Replacements in a nanobody designed against a DUF465 protein

The target was a DUF465 domain-containing protein from Enterococcus.

Target sequence: MNKEIEQRIAELREKYKELPPEKKAEWEHHIKKRNFLNYKKIELIKSELLRLEARRAQLELCDREKELGLIEKKITCKKEKLLRYLGKQLNQ

Starting nanobody, numbered sequentially like the target: QVQLQESGGGLVQPGGSLRLSCAASGDISDINFHGWYRQSPGKQRELVATILLVDLLNHVYSVKGRFTISRENAKNAWYLQMNSLKPEDTGVYYCHAVSKNRKYSWGQGTQVTVSS

In silico complex, binder last:
């Protein structure tokens, strides 16, 4: 996992949290319109990550260590892809 | 190496609200993922809310619209605010965390019962 990107995300999250509600809606609308196709890809990747995280949780409960290793690789790959698309969305 | 303890469960009427707490101890600085899961009788444990730590556009993300997850860093705690509760929300609720070194922790669970 790229810790520098995660740190930048955490900093942006804190700024977003401090915005008044009307500014949050305006900011989200602006980001979405900037590159709608890229925004849709981001939403798809988020859905896939949620599914993989839920699957990992099930594998943890069933003590399936080999499958955990495979799912961890998939999760890492998707997180890296998400970070790349988020970078594109925020830099335009 | 993270230990989790849930609290705040109980009996509530339909339409009511509950706030669950998850206290964390140990090394919480390296958490990569945390979420709330629930397990209803006869069903598998399912994700109900999470913070997607890589999501810039939605810094707080809830899988169910009626549930809101939040974090209080000063107390090393997460919270699950559950509103407009339905009988279908009855179950045991677990806090879950995964560290950067692929260690995971589950809490012991707290019972939530939504009944007339």
């Amino acid at each position: 996992m790229n810790k520098e990107i995660e740190q930048r995300i955490a900093e942006l999250r804190e700024k977003y949290k401090e915005l008044p509600p009307e500014k949050k809606a305006e900011w989200e609308h602006h980001i979405k319109k900037r590159n709608f196709l890229n925004y849709k890809k981001i939403e798809l990747i988020k859905s896939e990550l949620l599914r993989l995280e839920a699957r990992r949780a099930q594998l943890e409960l069933c003590d399936r260590e080999k499958e955990l290793g495979l799912i961890e690789k998939k999760i890492t790959c998707k997180k890296e892809k998400l970070l790349r698309y988020l970078g594109k969305q925020l830099n335009q | 190496q993270v230990q989790l303890q849930e609290s705040g469960g109980g009996l509530v009427q339909p339409g009511g609200s509950l706030r669950l707490s998850c206290a964390a101890s140990g090394d919480i600085s390296d958490i990569n993922f945390h979420g709330w899961y629930r397990q209803s009788p006869g069903k598998q444990r399912e994700l109900v809310a999470t913070i997607l730590l890589v999501d810039l556009l939605n810094h707080v993300y809830s899988v169910k619209g009626r549930f809101t997850i939040s974090r209080e860093n000063a107390k090393n705690a997460w919270y699950l605010q559950m509103n407009s509760l339905k009988p279908e929300d009855t179950g045991v609720y677990y806090c879950h965390a995964v560290s950067k070194n692929r260690k995971y922790s589950w809490g012991q669970g707290t019972q939530v019962t939504v009944s007339s």

Every structure described here, and every gain, loss or tie, is a computational estimate rather than a measurement.

Binder L57, in CDR2, only grazed target I31. Variant L57Q gave parity in predicted affinity with the starting design, which remained the running best. The glutamine found no lasting partner, suggesting that this position contributed little.

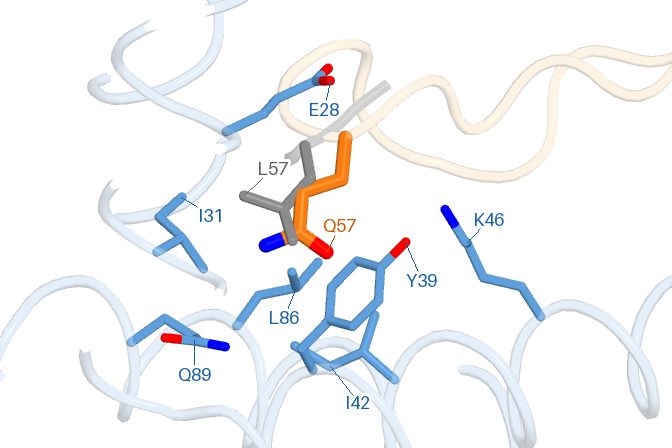
L57Q near target I31 and K46, with the old side chain gray, the new one orange and target residues blue. Only one of the repeated predictions is pictured each time, with dashes for its possible hydrogen bonds; only those that persist from model to model count as bonds in the text.

Binder L56, in CDR2, brushed target W27 and L90, while H96, in CDR3, hydrogen-bonded to target E60. The L56Y/H96A variant, set against the running best, was predicted to be a weaker binder. It could not be placed reliably on the target. Alanine cannot keep the bond to E60, but the bulkier tyrosine may also have mattered.

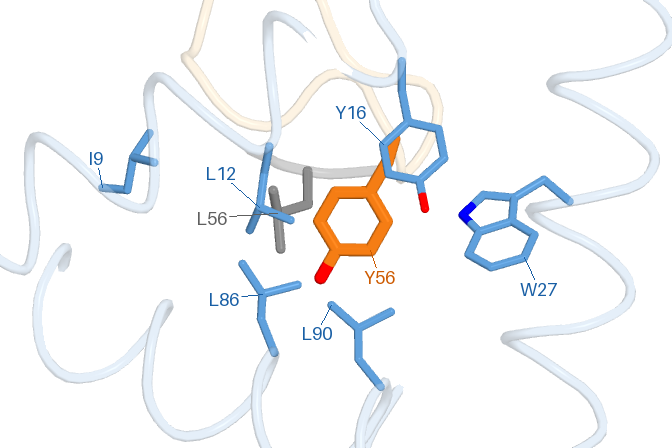
L56Y with target W27, L86 and L90.

Binder Y104, in CDR3, lay against target E60 and hydrogen-bonded to its backbone. With Y104R swapped in, the binder ended up weaker in the prediction. Its position on the target became uncertain. Arginine might seem a natural partner for glutamate, but the flat ring was probably worth more than an added charge.

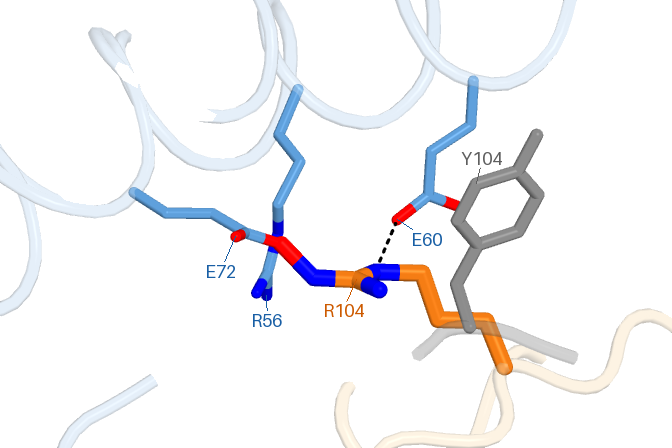
Y104R with target R56, E60 and E72.

Binder K100, in CDR3, sat near the like charge of target K3. Variant K100R gave parity in predicted affinity and was not kept. The arginine made no persistent contact, and small rearrangements elsewhere apparently had no net effect.

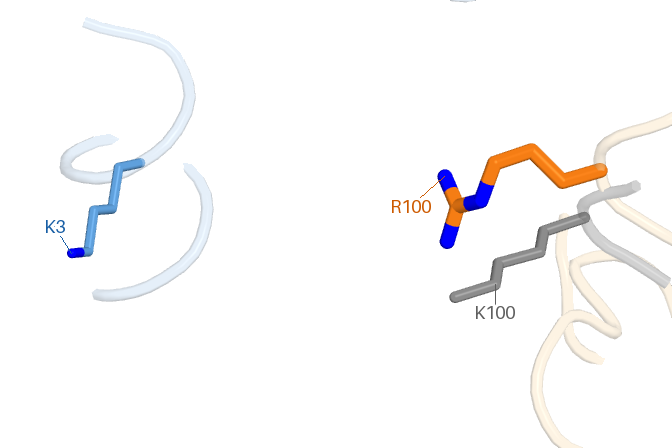
K100R with target K3.

Y104K put lysine in place of the binder ring resting on target E60. Set against the running best, this variant was a weaker predicted binder. No dependable binding arrangement emerged. As with arginine, a flexible cation seemed a poor substitute for an aromatic surface.

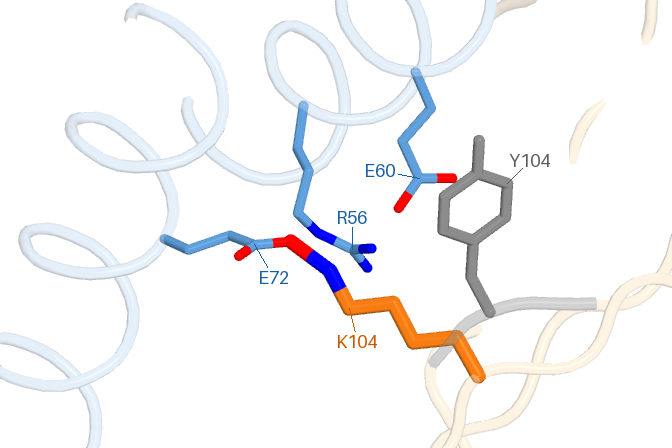
Y104K with target R56, E60 and E72.

Binder N58, in CDR2, lightly touched target K46, and Y104 leaned on target E60. Swapping in N58A/Y104N left the binder far weaker by prediction. The model could not settle on a complex. Losing the ring probably contributed, though the share due to N58A could not be separated.

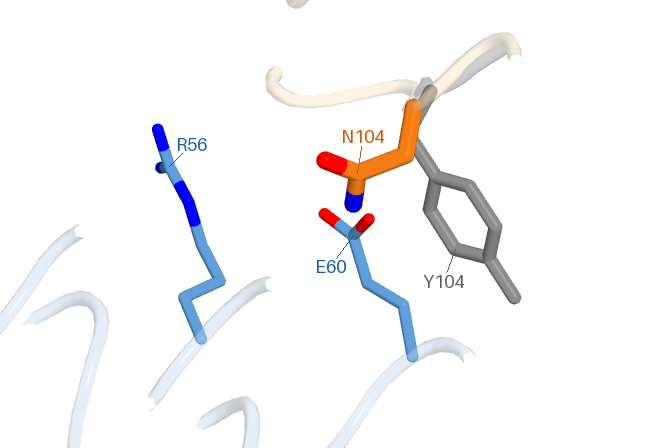
Y104N with target R56 and E60, the variant laid onto the earlier design's pose.

Y104V placed a small, branched hydrophobic residue where the binder's tyrosine met target E60. The variant gave a loss in predicted affinity. Its placement was again uncertain. Hydrophobicity alone seemed insufficient, perhaps because valine lacks the reach and breadth of a ring.

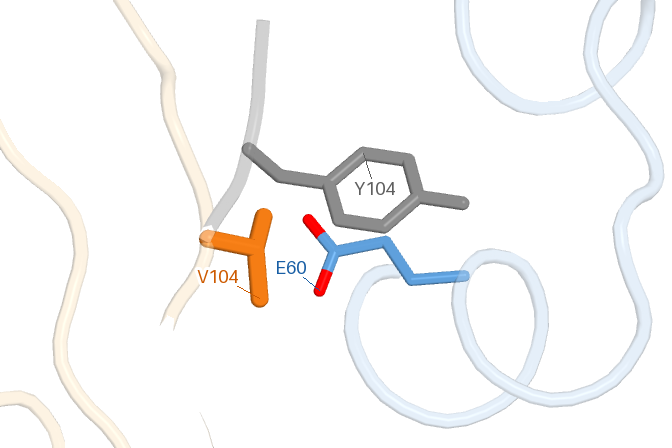
Y104V with target E60.

Binder R102, in CDR3, rested against target E72. The R102M variant, set against the running best, was an equivalent predicted binder and was not kept. Methionine retained that contact and also touched target N2, so a long side chain appeared to serve here without a positive charge.

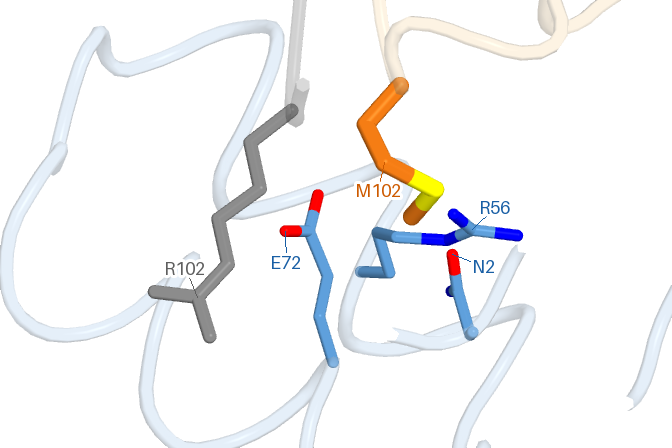
R102M with target N2, R56 and E72.

L56N/H96F revisited the binder leucine skimming target W27 and L90 and the histidine bonded to target E60. With both swapped in, the binder was predicted to end up weaker. No reliable complex was obtained. Both variants at these positions removed the histidine's hydrogen bond, a plausible common cause, but neither isolated it.

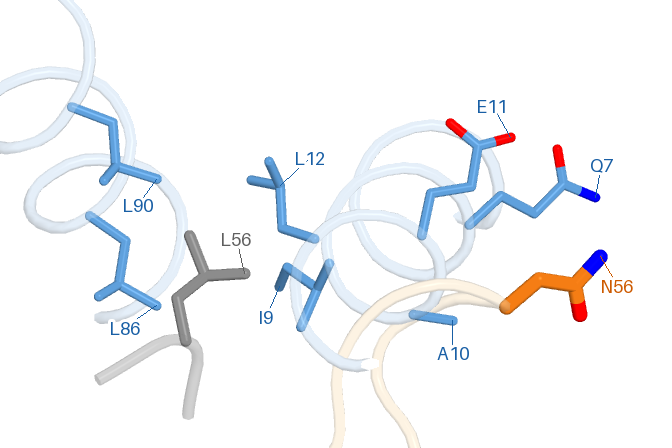
L56N with target L12, L86 and L90, the variant laid onto the earlier design's pose.

Binder F33, in CDR1, pressed against target E53, while L57 grazed target I31. Variant F33N/L57T gave a gain in predicted affinity and became the running best. The binder shifted, and both N33 and T50, in CDR2, hydrogen-bonded to E53. Binder L47 and L53 gained contact with target L50 and L83, respectively, while T57 had no steady partner. Polar donors plausibly suited the carboxylate better than phenylalanine did, although the two replacements were not tested separately.

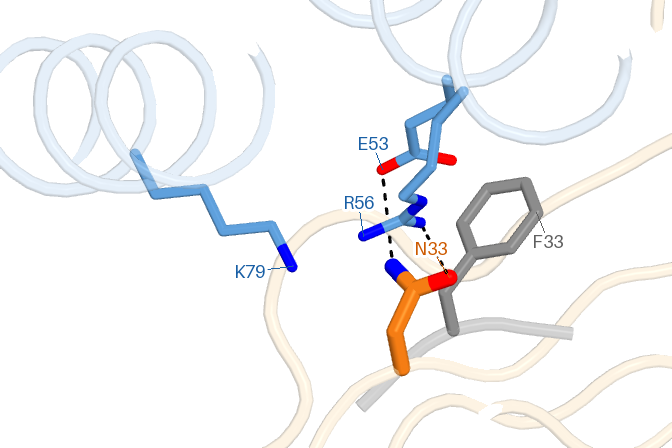
F33N with target E53, R56 and K79.

Binder N32, in CDR1, just reached target K79, and L56 now lay against target L83. The N32E/L56I variant was a stronger predicted binder than the running best and took its place. Neither new side chain held a steady contact. Elsewhere, binder T57 gained a backbone hydrogen bond to target K46, and R102 touched target G69. The loops may have settled differently, but the contacts did not clearly explain the gain.

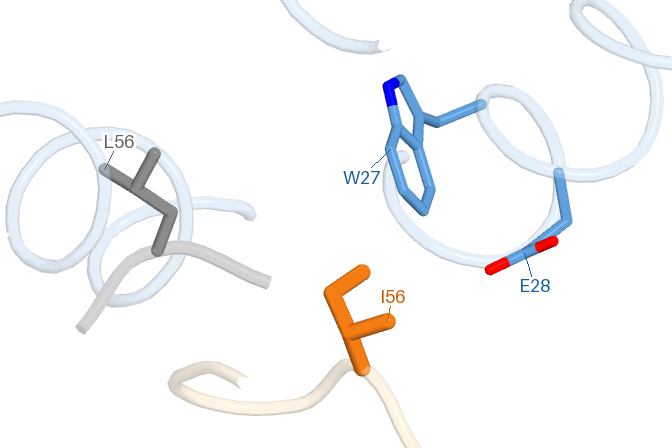
L56I with target W27 and E28, the old binder laid onto the new pose.

Binder L52, in CDR2, nestled against target K46 and L49. With L52P swapped in, the binder ended up far weaker in the prediction. Proline lost those contacts, the binder moved, and its T50 and Y37 lost their hydrogen bonds to target E53. By restricting the backbone, proline probably distorted the loop, and a new salt bridge from binder E32 to target K79 did not compensate.

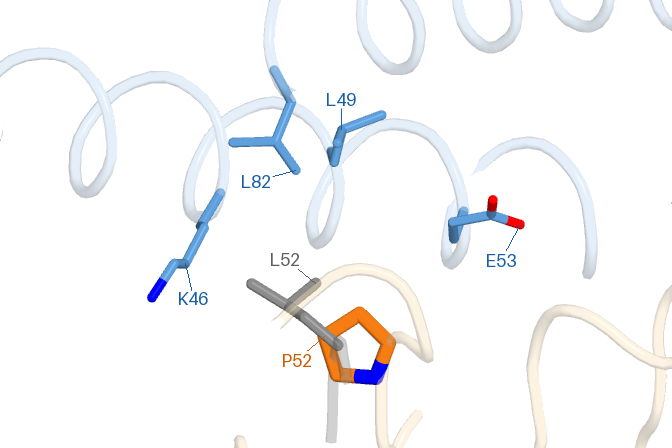
L52P with target K46, L49, E53 and L82.

Binder N58 by now hydrogen-bonded to the backbone of target K46 and lay against target K46 and L50. Variant N58R gave a large loss in predicted affinity. Arginine kept the packing and formed a salt bridge with target E43, but the bond to K46 vanished, as did those from binder T57 to K46 and T50 to target E53. The compact amide probably supported a close fit that mattered more than the new ion pair.

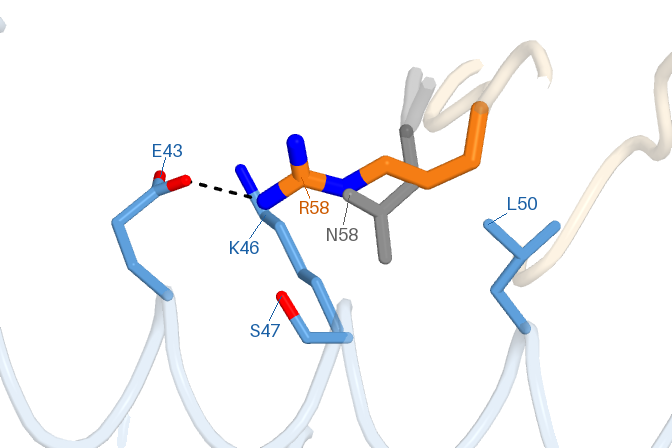
N58R with target E43, K46 and L50.

Binder T50 hydrogen-bonded to target E53, and R102 touched target G69 and E72. The T50L/R102P variant, set against the running best, was predicted to be a much weaker binder. Leucine lay against target L50 and E53 but could offer no hydrogen bond, and proline lost contact with the target. Either the missing hydroxyl or a constrained CDR3 could have been responsible.

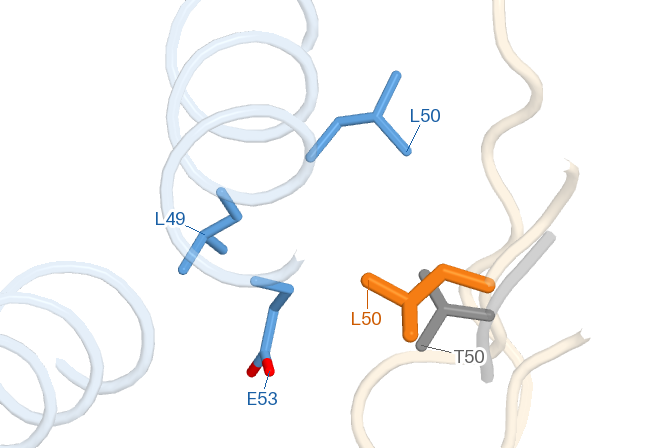
T50L with target L49, L50 and E53.

In the running best, binder Y104 spanned target R56, E60, L68 and E72, hydrogen-bonding to E72. Swapping in Y104H left the binder weaker by prediction. Histidine kept R56 and E60 but lost L68 and E72, and binder H96 let go of E60. The smaller, more polar ring apparently covered this patch less well.

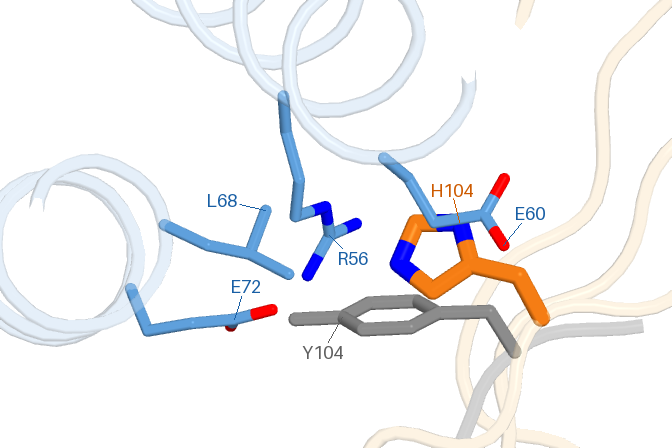
Y104H with target R56, E60, L68 and E72.

Binder E32 had no lasting partner, whereas Y104 covered the patch around target E60 and L68. Variant E32N/Y104R gave a large loss in predicted affinity. The restored asparagine also lacked a steady contact. Arginine touched E60 and formed a salt bridge with target E72, but gave up target R56 and L68. This agreed with the earlier Y104R result, though reverting position 32 may have added to the cost.

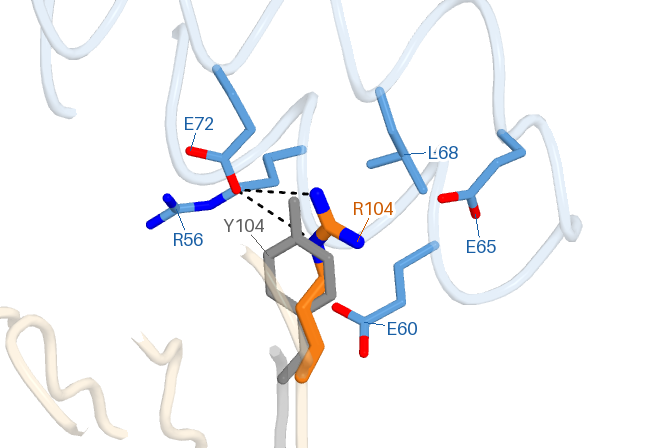
Y104R with target R56, E60, L68 and E72.

Binder V98, in CDR3, skimmed target R56 and E72 beside the patch held by Y104. The V98A/Y104F variant, set against the running best, was an equivalent predicted binder and was not kept. Alanine still brushed R56, while phenylalanine retained target E60 and L68 without the bond to E72. This suggested that the six-membered ring mattered more than its hydroxyl, although the accompanying replacement and shifts elsewhere blurred the comparison.

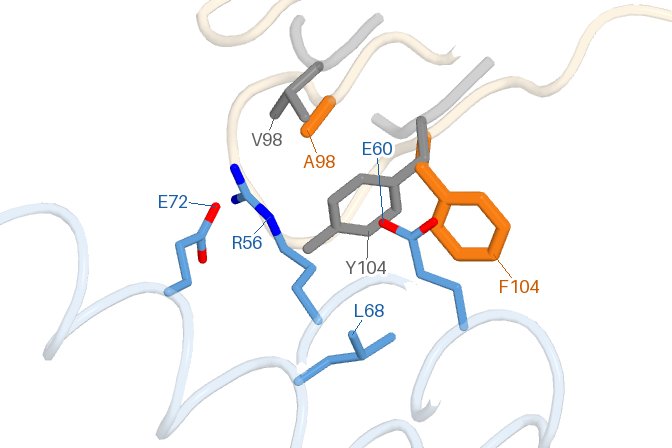
V98A/Y104F with target R56, E60, L68 and E72.

Binder N33 was at this point hydrogen-bonded to target R56. With N33D swapped in, the binder ended up stronger in the prediction and became the running best. Aspartate formed a salt bridge with target K79, and binder L52 and L53 closed against the same lysine. These gains apparently outweighed the like charge of nearby target E53.

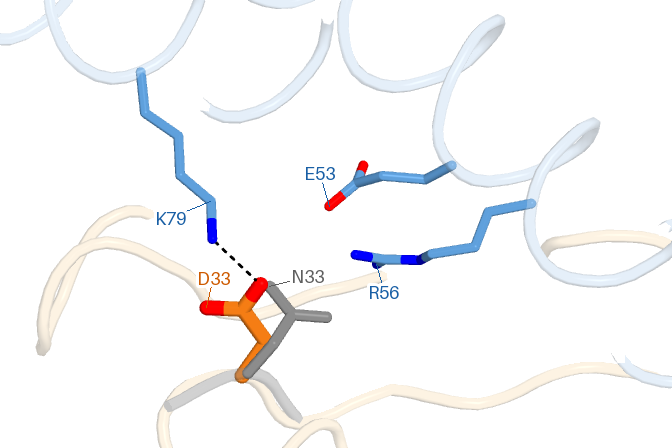
N33D with target E53, R56 and K79.

Binder T50 still bonded to target E53, and Y104 still spanned target R56, E60, L68 and E72. Variant T50N/Y104F gave a large loss in predicted affinity. Asparagine only brushed target L50 and E53, and phenylalanine kept just E60. Since Y104F had been tolerated alongside V98A, losing the threonine's bond was the likelier cause, but the backgrounds differed and neither replacement was isolated.

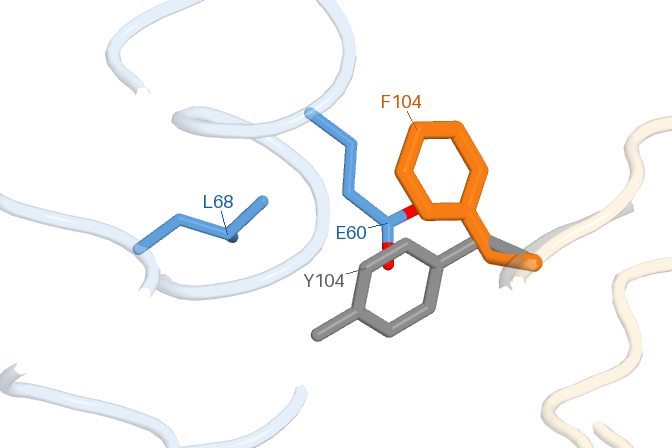
Y104F with target E60 and L68, the old binder laid onto the new pose.

The best design overall carried N32E/F33D/L56I/L57T. It was predicted to bind far more strongly than the start, with a confidently modelled interface.

Final sequence: QVQLQESGGGLVQPGGSLRLSCAASGDISDIEDHGWYRQSPGKQRELVATILLVDITNHVYSVKGRFTISRENAKNAWYLQMNSLKPEDTGVYYCHAVSKNRKYSWGQGTQVTVSS

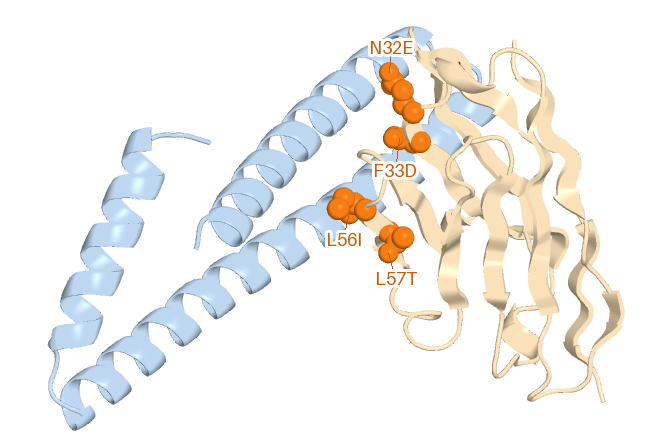
The final complex, with the target pale blue, the binder pale orange and side chains that differ from the start as orange spheres.

On this helical site, the predictions favored a large aromatic residue at binder position 104, covering target E60 and L68, with H96 and W106 hydrogen-bonding to E60. They favored aspartate at 33 to pair with target K79, threonine at 50 to bond with target E53, and asparagine at 58 against the backbone of target K46.

Binder L52, L53 and I56 supplied hydrophobic contact along target K79, L82, L83 and L86. Framework residues Y37, Q44, R45, L47 and V60 lined the target helix from L50 to L61, and binder K64 paired with target E43, though none of these was varied. Binder positions 57, 100 and 102 each tolerated a replacement.

The predictions disfavored proline at 52, arginine at 58, and small or positively charged residues at 104. They also cautioned against replacing T50 or H96, although that evidence came only from paired replacements. A new salt bridge was favored when the surrounding fit survived, and not when it came at the expense of existing hydrogen bonds or aromatic packing.